# Minibinder substitutions against RNA 2',3'-cyclic phosphodiesterase

The target was RNA 2',3'-cyclic phosphodiesterase from Thermoanaerobacteraceae.

Target sequence: MRAFLAVKLSESVINDIKNLQDELKKYTIKGRWTNKDNLHITLKFFGEINVEEVNKIREITNNISLSFKSFGIRLNKIGCFEGKDNIRVLWVNVVDDKNLMALHDALETELSKAGYRKDDKKFKTHITIARDITLIKSIEEINSIYKLNSDYFMISNIYLMESKLENNKRVYVPIFDVPLRNQ

Starting binder: MTEEEKREEENRKIAEEQYKELIETYGDEAKDLSRTELMMFLFENLGDDPDLDLDAIMKEFLEIYDAN

In silico complex, binder last:
Amino acid sequence: MRAFLAVKLSESVINDIKNLQDELKKYTIKGRWTNKDNLHITLKFFGEINVEEVNKIREITNNISLSFKSFGIRLNKIGCFEGKDNIRVLWVNVVDDKNLMALHDALETELSKAGYRKDDKKFKTHITIARDITLIKSIEEINSIYKLNSDYFMISNIYLMESKLENNKRVYVPIFDVPLRNQ
Amino acid sequence: MTEEEKREEENRKIAEEQYKELIETYGDEAKDLSRTELMMFLFENLGDDPDLDLDAIMKEFLEIYDAN
Repeated sequence: MRAFLAVKLSESVINDIKNLQDELKKYTIKGRWTNKDNLHITLKFFGEINVEEVNKIREITNNISLSFKSFGIRLNKIGCFEGKDNIRVLWVNVVDDKNLMALHDALETELSKAGYRKDDKKFKTHITIARDITLIKSIEEINSIYKLNSDYFMISNIYLMESKLENNKRVYVPIFDVPLRNQ
Repeated sequence: MTEEEKREEENRKIAEEQYKELIETYGDEAKDLSRTELMMFLFENLGDDPDLDLDAIMKEFLEIYDAN
């Protein structure tokens, strides 16, 4: 099964991002918009794994969760990577992410002991909301007009998600979830 | 060329095209991408095509990235 570890956004934050996407579409000639079901923060992508690997990842994730209380994060600004004629990637930035970074680093360390290659690159917490878009306004102009009204929302669980095609549609189904400690 | 060798050549060709697209997308920032980000890039571009051997292509893609 094709799987990744993730944390989920709250429904209210997902709705805020969707409203932002809908507003940006008014200024867009074309683009690929991230489906609301894909709005999450990926901690580690495994690719194809088997049931034995799922059980090992579950055990590692459970052990790490004992060291973390639920914590808050929030979103703020839009950023992008620009190509010659378009915006190749459009994202929303995550702030106050110290605990999210620590969680990611703990997972990387323990997964590497189990044979999953450790990533030595800086973890980036931004959330992709569109790709290959052509806007009629600059990102600076959009940031001055539209701001995410996101308060802190709680990260309370770590998910292992399966990515699969059902009826030619990409769906994400939890294989397991592990709660963080109560505040 | 065997059928396996043809398939491997096709997989490498696709991986090379994806590496070129990665560089076009991220420019200088491509060097700072994590393994997860690299694998997600490939998955988001190719993951809906059931005819591709995505695991083989991803292995080639990561080898090309590491070589550069």

All structures and binding effects described here were computed, and none was measured in an experiment.

## Trial 1: Asp32Phe

Changing the binder's aspartate 32 to phenylalanine, in helix 2, was predicted to be tolerated, and the starting design remained the running best. Both residues hydrogen-bonded to target Lys124 through the backbone, which probably explains why the side chain mattered so little.

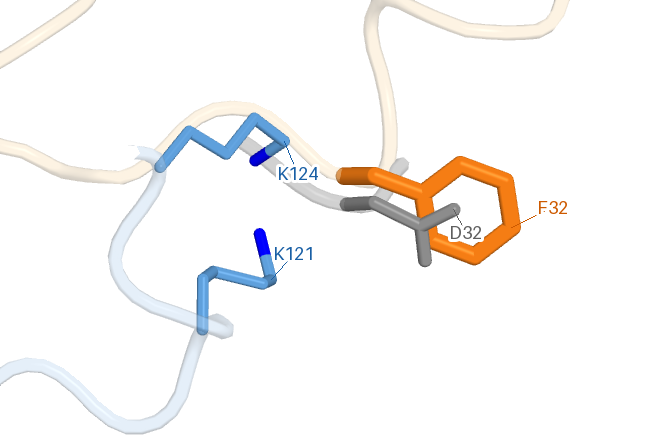
Aspartate 32 to phenylalanine near target Lys121 and Lys124, with the old side chain gray, the new one orange and target residues blue. Here and below, any dashes link polar atoms that lie close in one sampled model; the text follows the consensus of the predictions, so the two can differ.

## Trial 2: Asp51Glu, Asp66Glu

Substituting aspartate 51 to glutamate and aspartate 66 to glutamate left predicted affinity about the same, so neither was kept. Loop position 51 had no stable contact either way. In helix 4, the longer Glu66 formed a salt bridge with target Arg117, while binder Arg35 stopped packing against target Asp119.

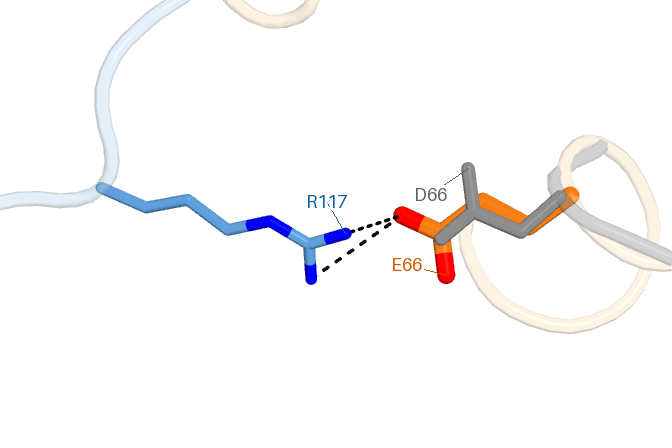
Aspartate 66 to glutamate beside target Arg117.

## Trial 3: Asp32Tyr, Asn45Trp, Leu54Asn

With aspartate 32 to tyrosine, asparagine 45 to tryptophan and leucine 54 to asparagine, predicted affinity fell sharply. The model could not place this binder reliably, so its new contacts were unknown. Previously, binder Leu54 had rested against target Arg2 and binder Asn45 had grazed target Arg32, but no single substitution could be blamed.

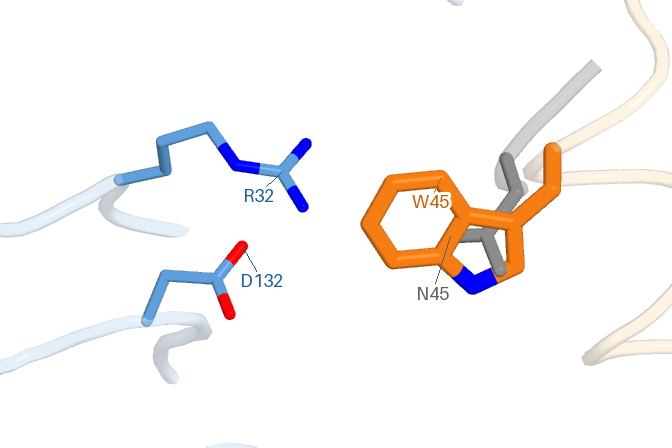
Asparagine 45 to tryptophan near target Arg32 and Asp132.

## Trial 4: Glu21His, Phe43Met

The design carrying glutamate 21 to histidine and phenylalanine 43 to methionine was predicted to bind much more tightly and became the running best. In helix 3, Met43 kept the ring's contacts with target Arg2, Phe45, Ser163 and Arg170 and also reached Tyr172. A flexible side chain may have fitted this partly polar site better. His21, in helix 1, gave up a salt bridge to target Arg88, and binder Asp48 traded its salt bridge with target Arg170 for a hydrogen bond to that residue's backbone.

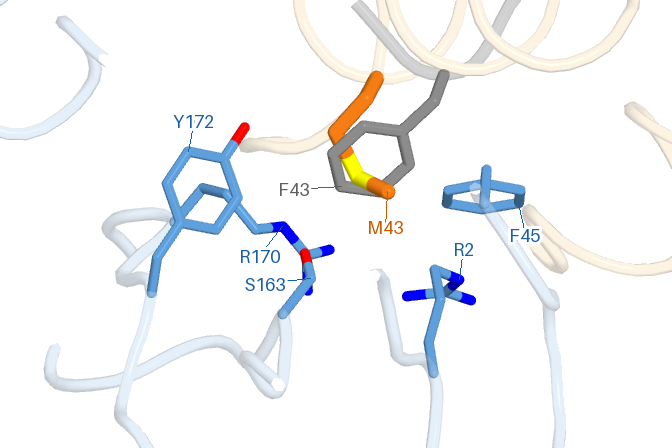
Phenylalanine 43 to methionine among target Arg2, Phe45, Ser163, Arg170 and Tyr172.

## Trial 5: Gly47Gln, Leu54Arg

Glycine 47 to glutamine, together with leucine 54 to arginine, was expected to reduce affinity greatly. Arg54 still lay against target Arg2 but brought positive charge close to target Arg170, a likely source of repulsion. Gln47 made no lasting contact and may have strained a loop suited to glycine. Binder Met58 also lost its packing against target Phe45.

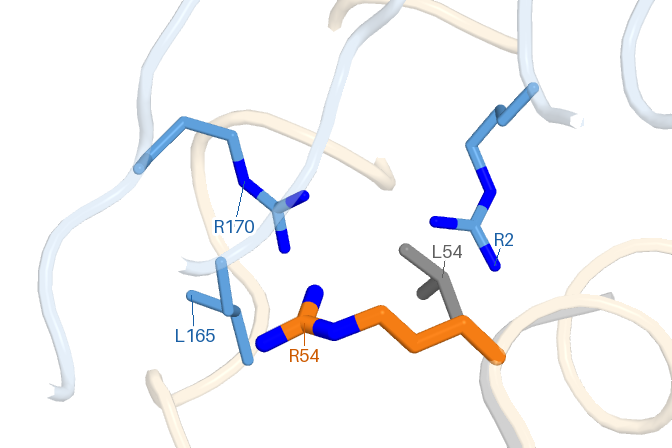
Leucine 54 to arginine near target Arg2, Leu165 and Arg170.

## Trial 6: Glu29Gln, Glu44Pro

Combining glutamate 29 to glutamine with glutamate 44 to proline was predicted to be very damaging. Gln29, in helix 2, stayed against target Phe81, but Pro44 lost the salt bridge to target Arg131. Proline also lacks the backbone NH that a helix needs, so it may have distorted helix 3, where Met43 lost its packing against target Arg170.

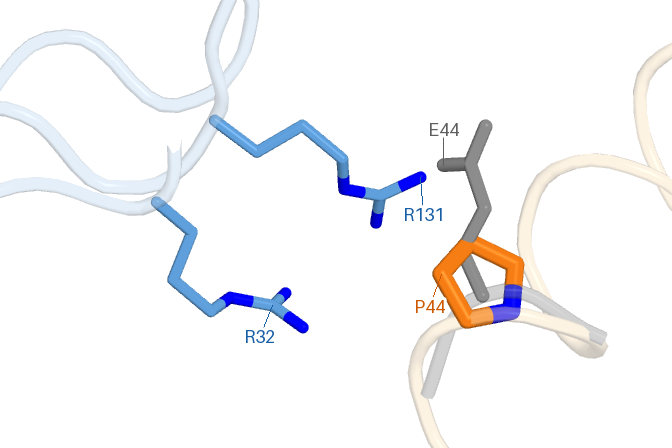
Glutamate 44 to proline near target Arg32 and Arg131.

## Trial 7: Glu29Met

When glutamate 29 to methionine was tried alone, predicted affinity fell steeply. Methionine packed against target Phe81 just as glutamate had, so the contacts did not explain the loss. The negative charge may have mattered against this target's many basic residues, in which case Gln29 could also have contributed to the previous result.

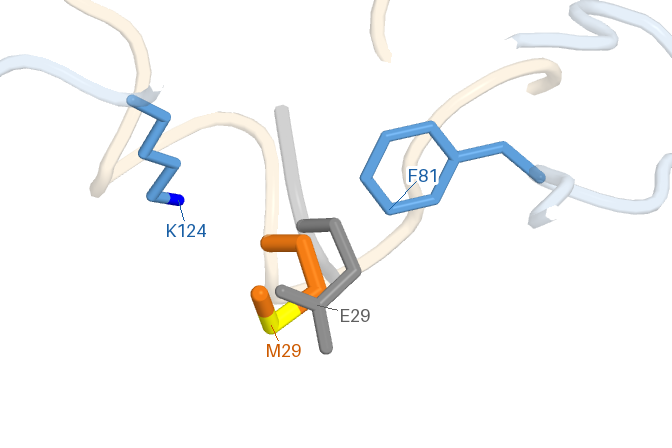
Glutamate 29 to methionine near target Phe81 and Lys124.

## Trial 8: Glu37Tyr, Asp48Trp

After glutamate 37 to tyrosine and aspartate 48 to tryptophan, the design was predicted to bind worse. In helix 3, Tyr37 replaced a salt bridge to target Lys124 with packing alone. In the following loop, Trp48 lost the hydrogen bond to the backbone of target Arg170 and only brushed the surface. The rings apparently did not repay the lost polar interactions.

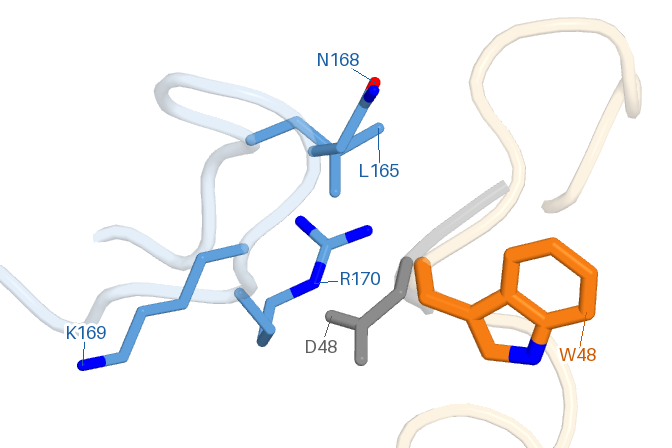
Aspartate 48 to tryptophan near target Leu165, Asn168, Lys169 and Arg170.

## Trial 9: Glu24Leu

Glutamate 24 to leucine, in helix 1, made little difference to predicted affinity and was not carried forward. A backbone hydrogen bond to target Arg88 gave way to a glancing contact, suggesting that this bond contributed little.

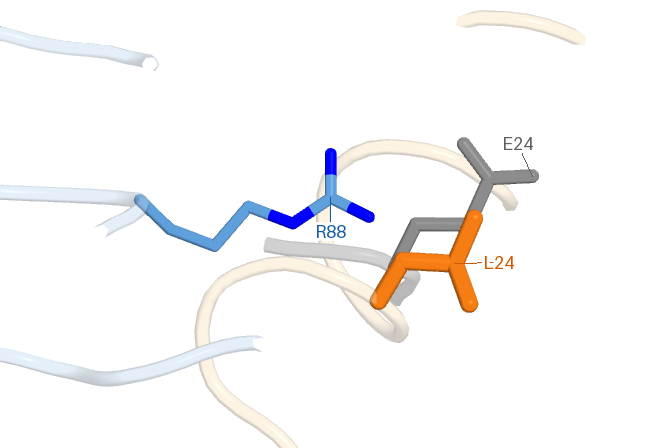
Glutamate 24 to leucine beside target Arg88.

## Trial 10: Asp32Asn, Met43Phe

Pairing aspartate 32 to asparagine with methionine 43 to phenylalanine gave a design predicted to bind far more weakly. Asn32 kept the backbone hydrogen bond to target Lys124. The restored Phe43 packed against target Arg2 and Phe45 but missed Ser163, Arg170 and Tyr172. Since position 32 had accepted another uncharged residue in trial 1, the ring at 43 was the likelier cause.

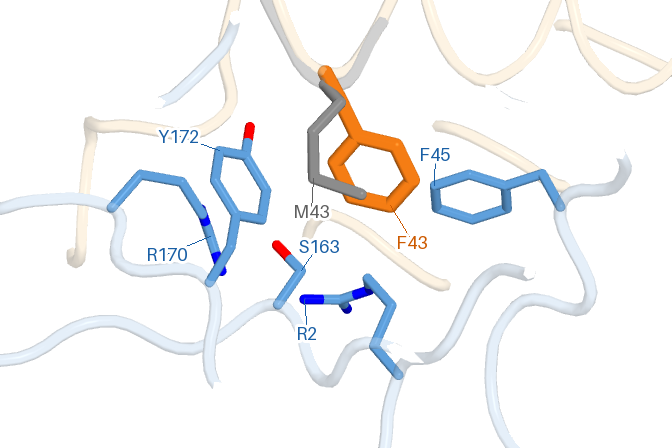
Methionine 43 to phenylalanine among target Arg2, Phe45, Ser163, Arg170 and Tyr172.

## Trial 11: His21Glu, Asp48Glu, Asp55Ser

Histidine 21 to glutamate, aspartate 48 to glutamate and aspartate 55 to serine were together predicted to be tolerated, leaving the running best unchanged. Glu21 regained the salt bridge to target Arg88 but sat near the like-charged target Asp132. The binder's new Glu48 kept the hydrogen bond to the backbone of target Arg170 and packed against that residue and Lys169. In helix 4, Ser55 replaced a salt bridge to target Arg2 and a possible repulsion from target Glu48 with hydrogen bonds to both. These gains and losses may have canceled.

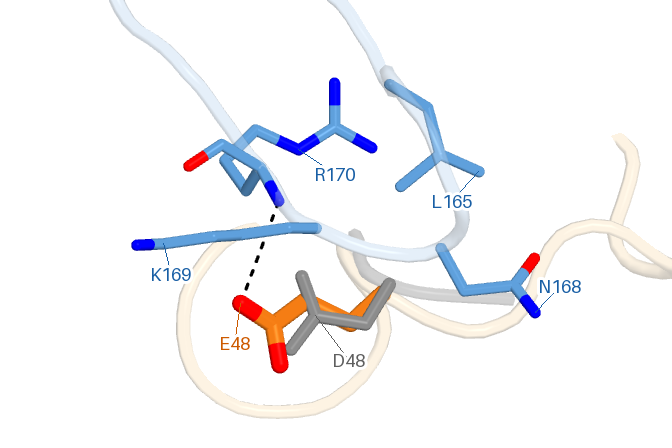
Aspartate 48 to glutamate near target Leu165, Asn168, Lys169 and Arg170.

## Trial 12: Met39Val, Asn45Asp

Methionine 39 to valine plus asparagine 45 to aspartate, both in helix 3, was expected to reduce affinity substantially. Val39 still touched target Phe45, but binder Thr36 and Met40 lost packing along the same target strand, perhaps because the shorter, branched valine altered how the helix sat. Asp45 lost asparagine's hydrogen bond to target Arg32 and formed no salt bridge, despite its complementary charge.

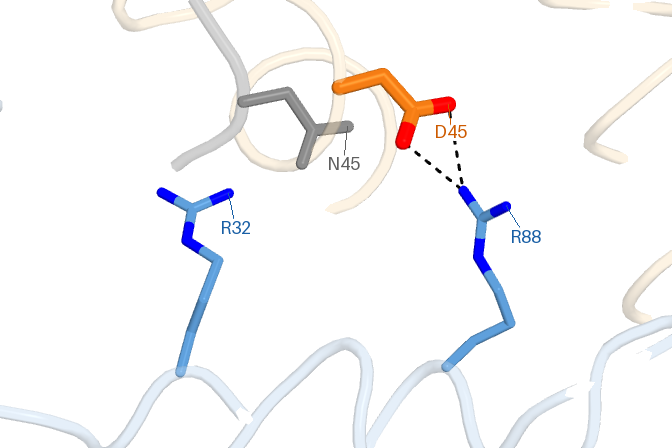
Asparagine 45 to aspartate near target Arg32 and Arg88.

## Trial 13: Tyr26Ala, Glu29Leu

Tyrosine 26 to alanine with glutamate 29 to leucine caused a large fall in predicted affinity. From helix 1, Tyr26 had packed against target Phe81 and Val89 and hydrogen-bonded to Arg131, and alanine reached none of them. Leu29 kept the Phe81 contact but, like glutamine and methionine before it, carried no charge. Either change could have been costly.

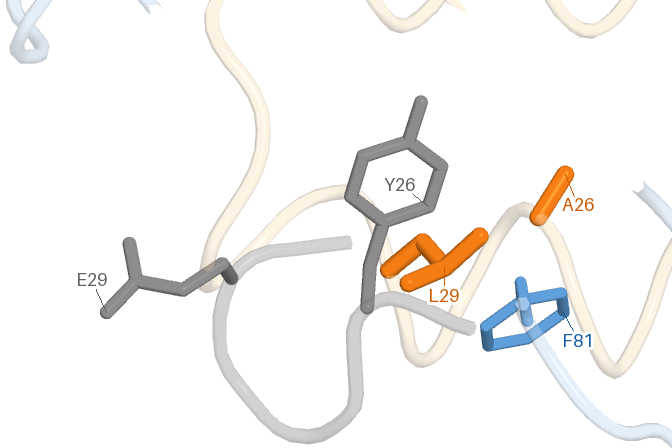
Tyrosine 26 to alanine and glutamate 29 to leucine near target Phe81, with the old binder overlaid on the new pose.

## Trial 14: Thr36Asn, Met39Tyr, Met43Glu

With threonine 36 to asparagine, methionine 39 to tyrosine and methionine 43 to glutamate, predicted affinity rose, and this design became the running best. Glu43 still packed against target Phe45, but now formed salt bridges with Arg2 and Arg170 and hydrogen bonds with Ser163 and Tyr172. A carboxylate could plausibly satisfy charged and hydroxyl groups that methionine had merely covered.

Asn36 kept threonine's hydrogen bond to the backbone of target Phe45 and added one to that of Leu43, while Tyr39 took over methionine's packing against target Phe45. The contribution of each substitution was not isolated.

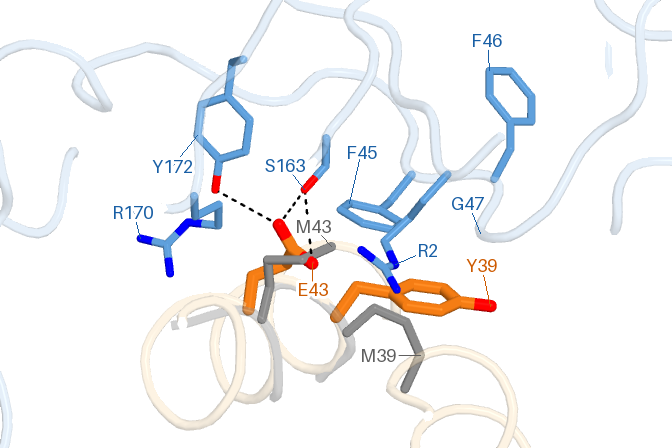
Methionine 43 to glutamate and methionine 39 to tyrosine near target Arg2, Phe45, Ser163, Arg170 and Tyr172.

## Trial 15: Asp32Tyr, Arg35Tyr, Glu44Phe

Aspartate 32 to tyrosine, arginine 35 to tyrosine and glutamate 44 to phenylalanine were jointly predicted to be highly damaging. Tyr32 kept its backbone bond to target Lys124, and Tyr35, in helix 3, replaced a like-charge encounter with target Arg117 with packing and a hydrogen bond. Phe44 lay against target Arg32 and Arg131 but could not keep the Arg131 salt bridge. That loss, shared with Pro44, was the most evident suspect.

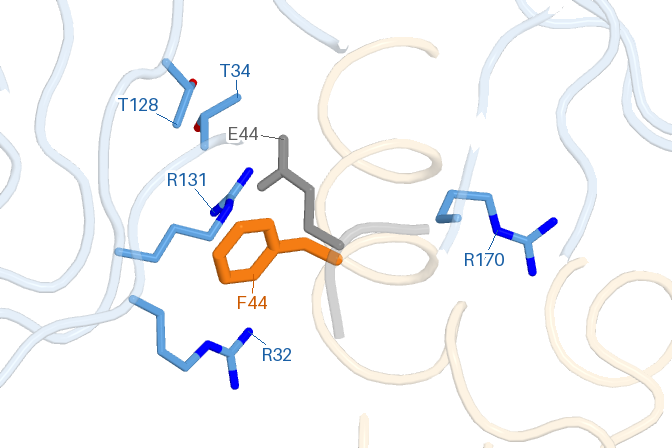
Glutamate 44 to phenylalanine near target Arg32, Arg131 and Arg170.

## Trial 16: Glu44Asp

On its own, glutamate 44 to aspartate was expected to enhance affinity, and it was kept. Asp44 retained the salt bridge to target Arg131, added one to Arg170 and made a backbone hydrogen bond to target Arg32. The shorter side chain seemed to position its charge better between Arg131 and Arg170. Nearby, binder Tyr39 gained packing against target Gly47, and binder Met40 against target His40.

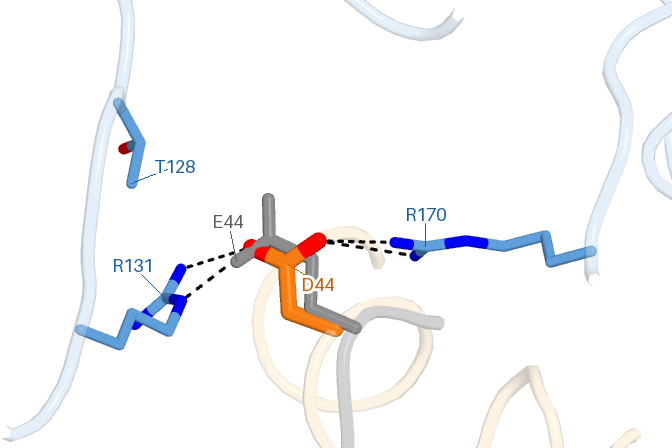
Glutamate 44 to aspartate near target Thr128, Arg131 and Arg170.

## The final design

Trial 16 gave the overall best design, predicted to bind much better than the start and with a confidently modeled interface. It carried His21, Asn36, Tyr39, Glu43 and Asp44.

Final binder: MTEEEKREEENRKIAEEQYKHLIETYGDEAKDLSRNELYMFLEDNLGDDPDLDLDAIMKEFLEIYDAN

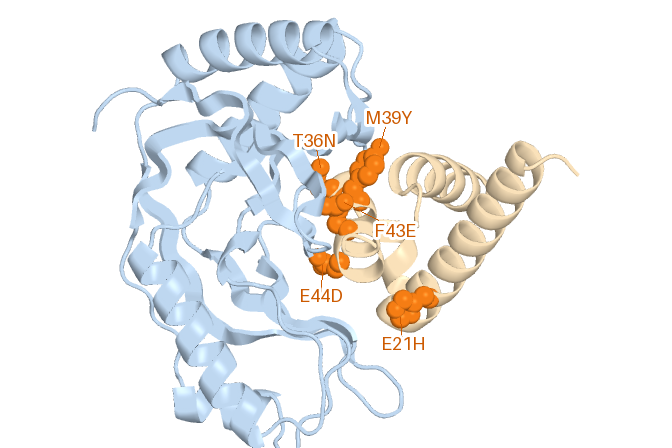
The whole final complex, with the target pale blue, the binder pale orange and side chains that differ from the start as orange spheres.

## What this target wants from a binder

The predictions favored an interface centered on binder helix 3, with acids facing the target's arginines: Glu43 toward Arg2 and Arg170, and Asp44 toward Arg131 and Arg170. The best design also had binder Asn36 bonding to the target backbone, and Tyr39, Met40 and Met58 packed around target Phe45.

Elsewhere, they favored keeping binder Glu29 beside target Phe81. Evidence from combined substitutions also supported the binder's aromatic Tyr26, acids at 37 and 48, and Asn45, Gly47 and Leu54. Binder positions 24, 51 and 66 accepted the changes tried, and 32 accepted phenylalanine.

The predictions argued against removing the charge at binder position 29 or 44, a ring at 43, proline in helix 3 and positive charge near target Arg170. An extra salt bridge or more aromatic packing did not by itself guarantee higher predicted affinity.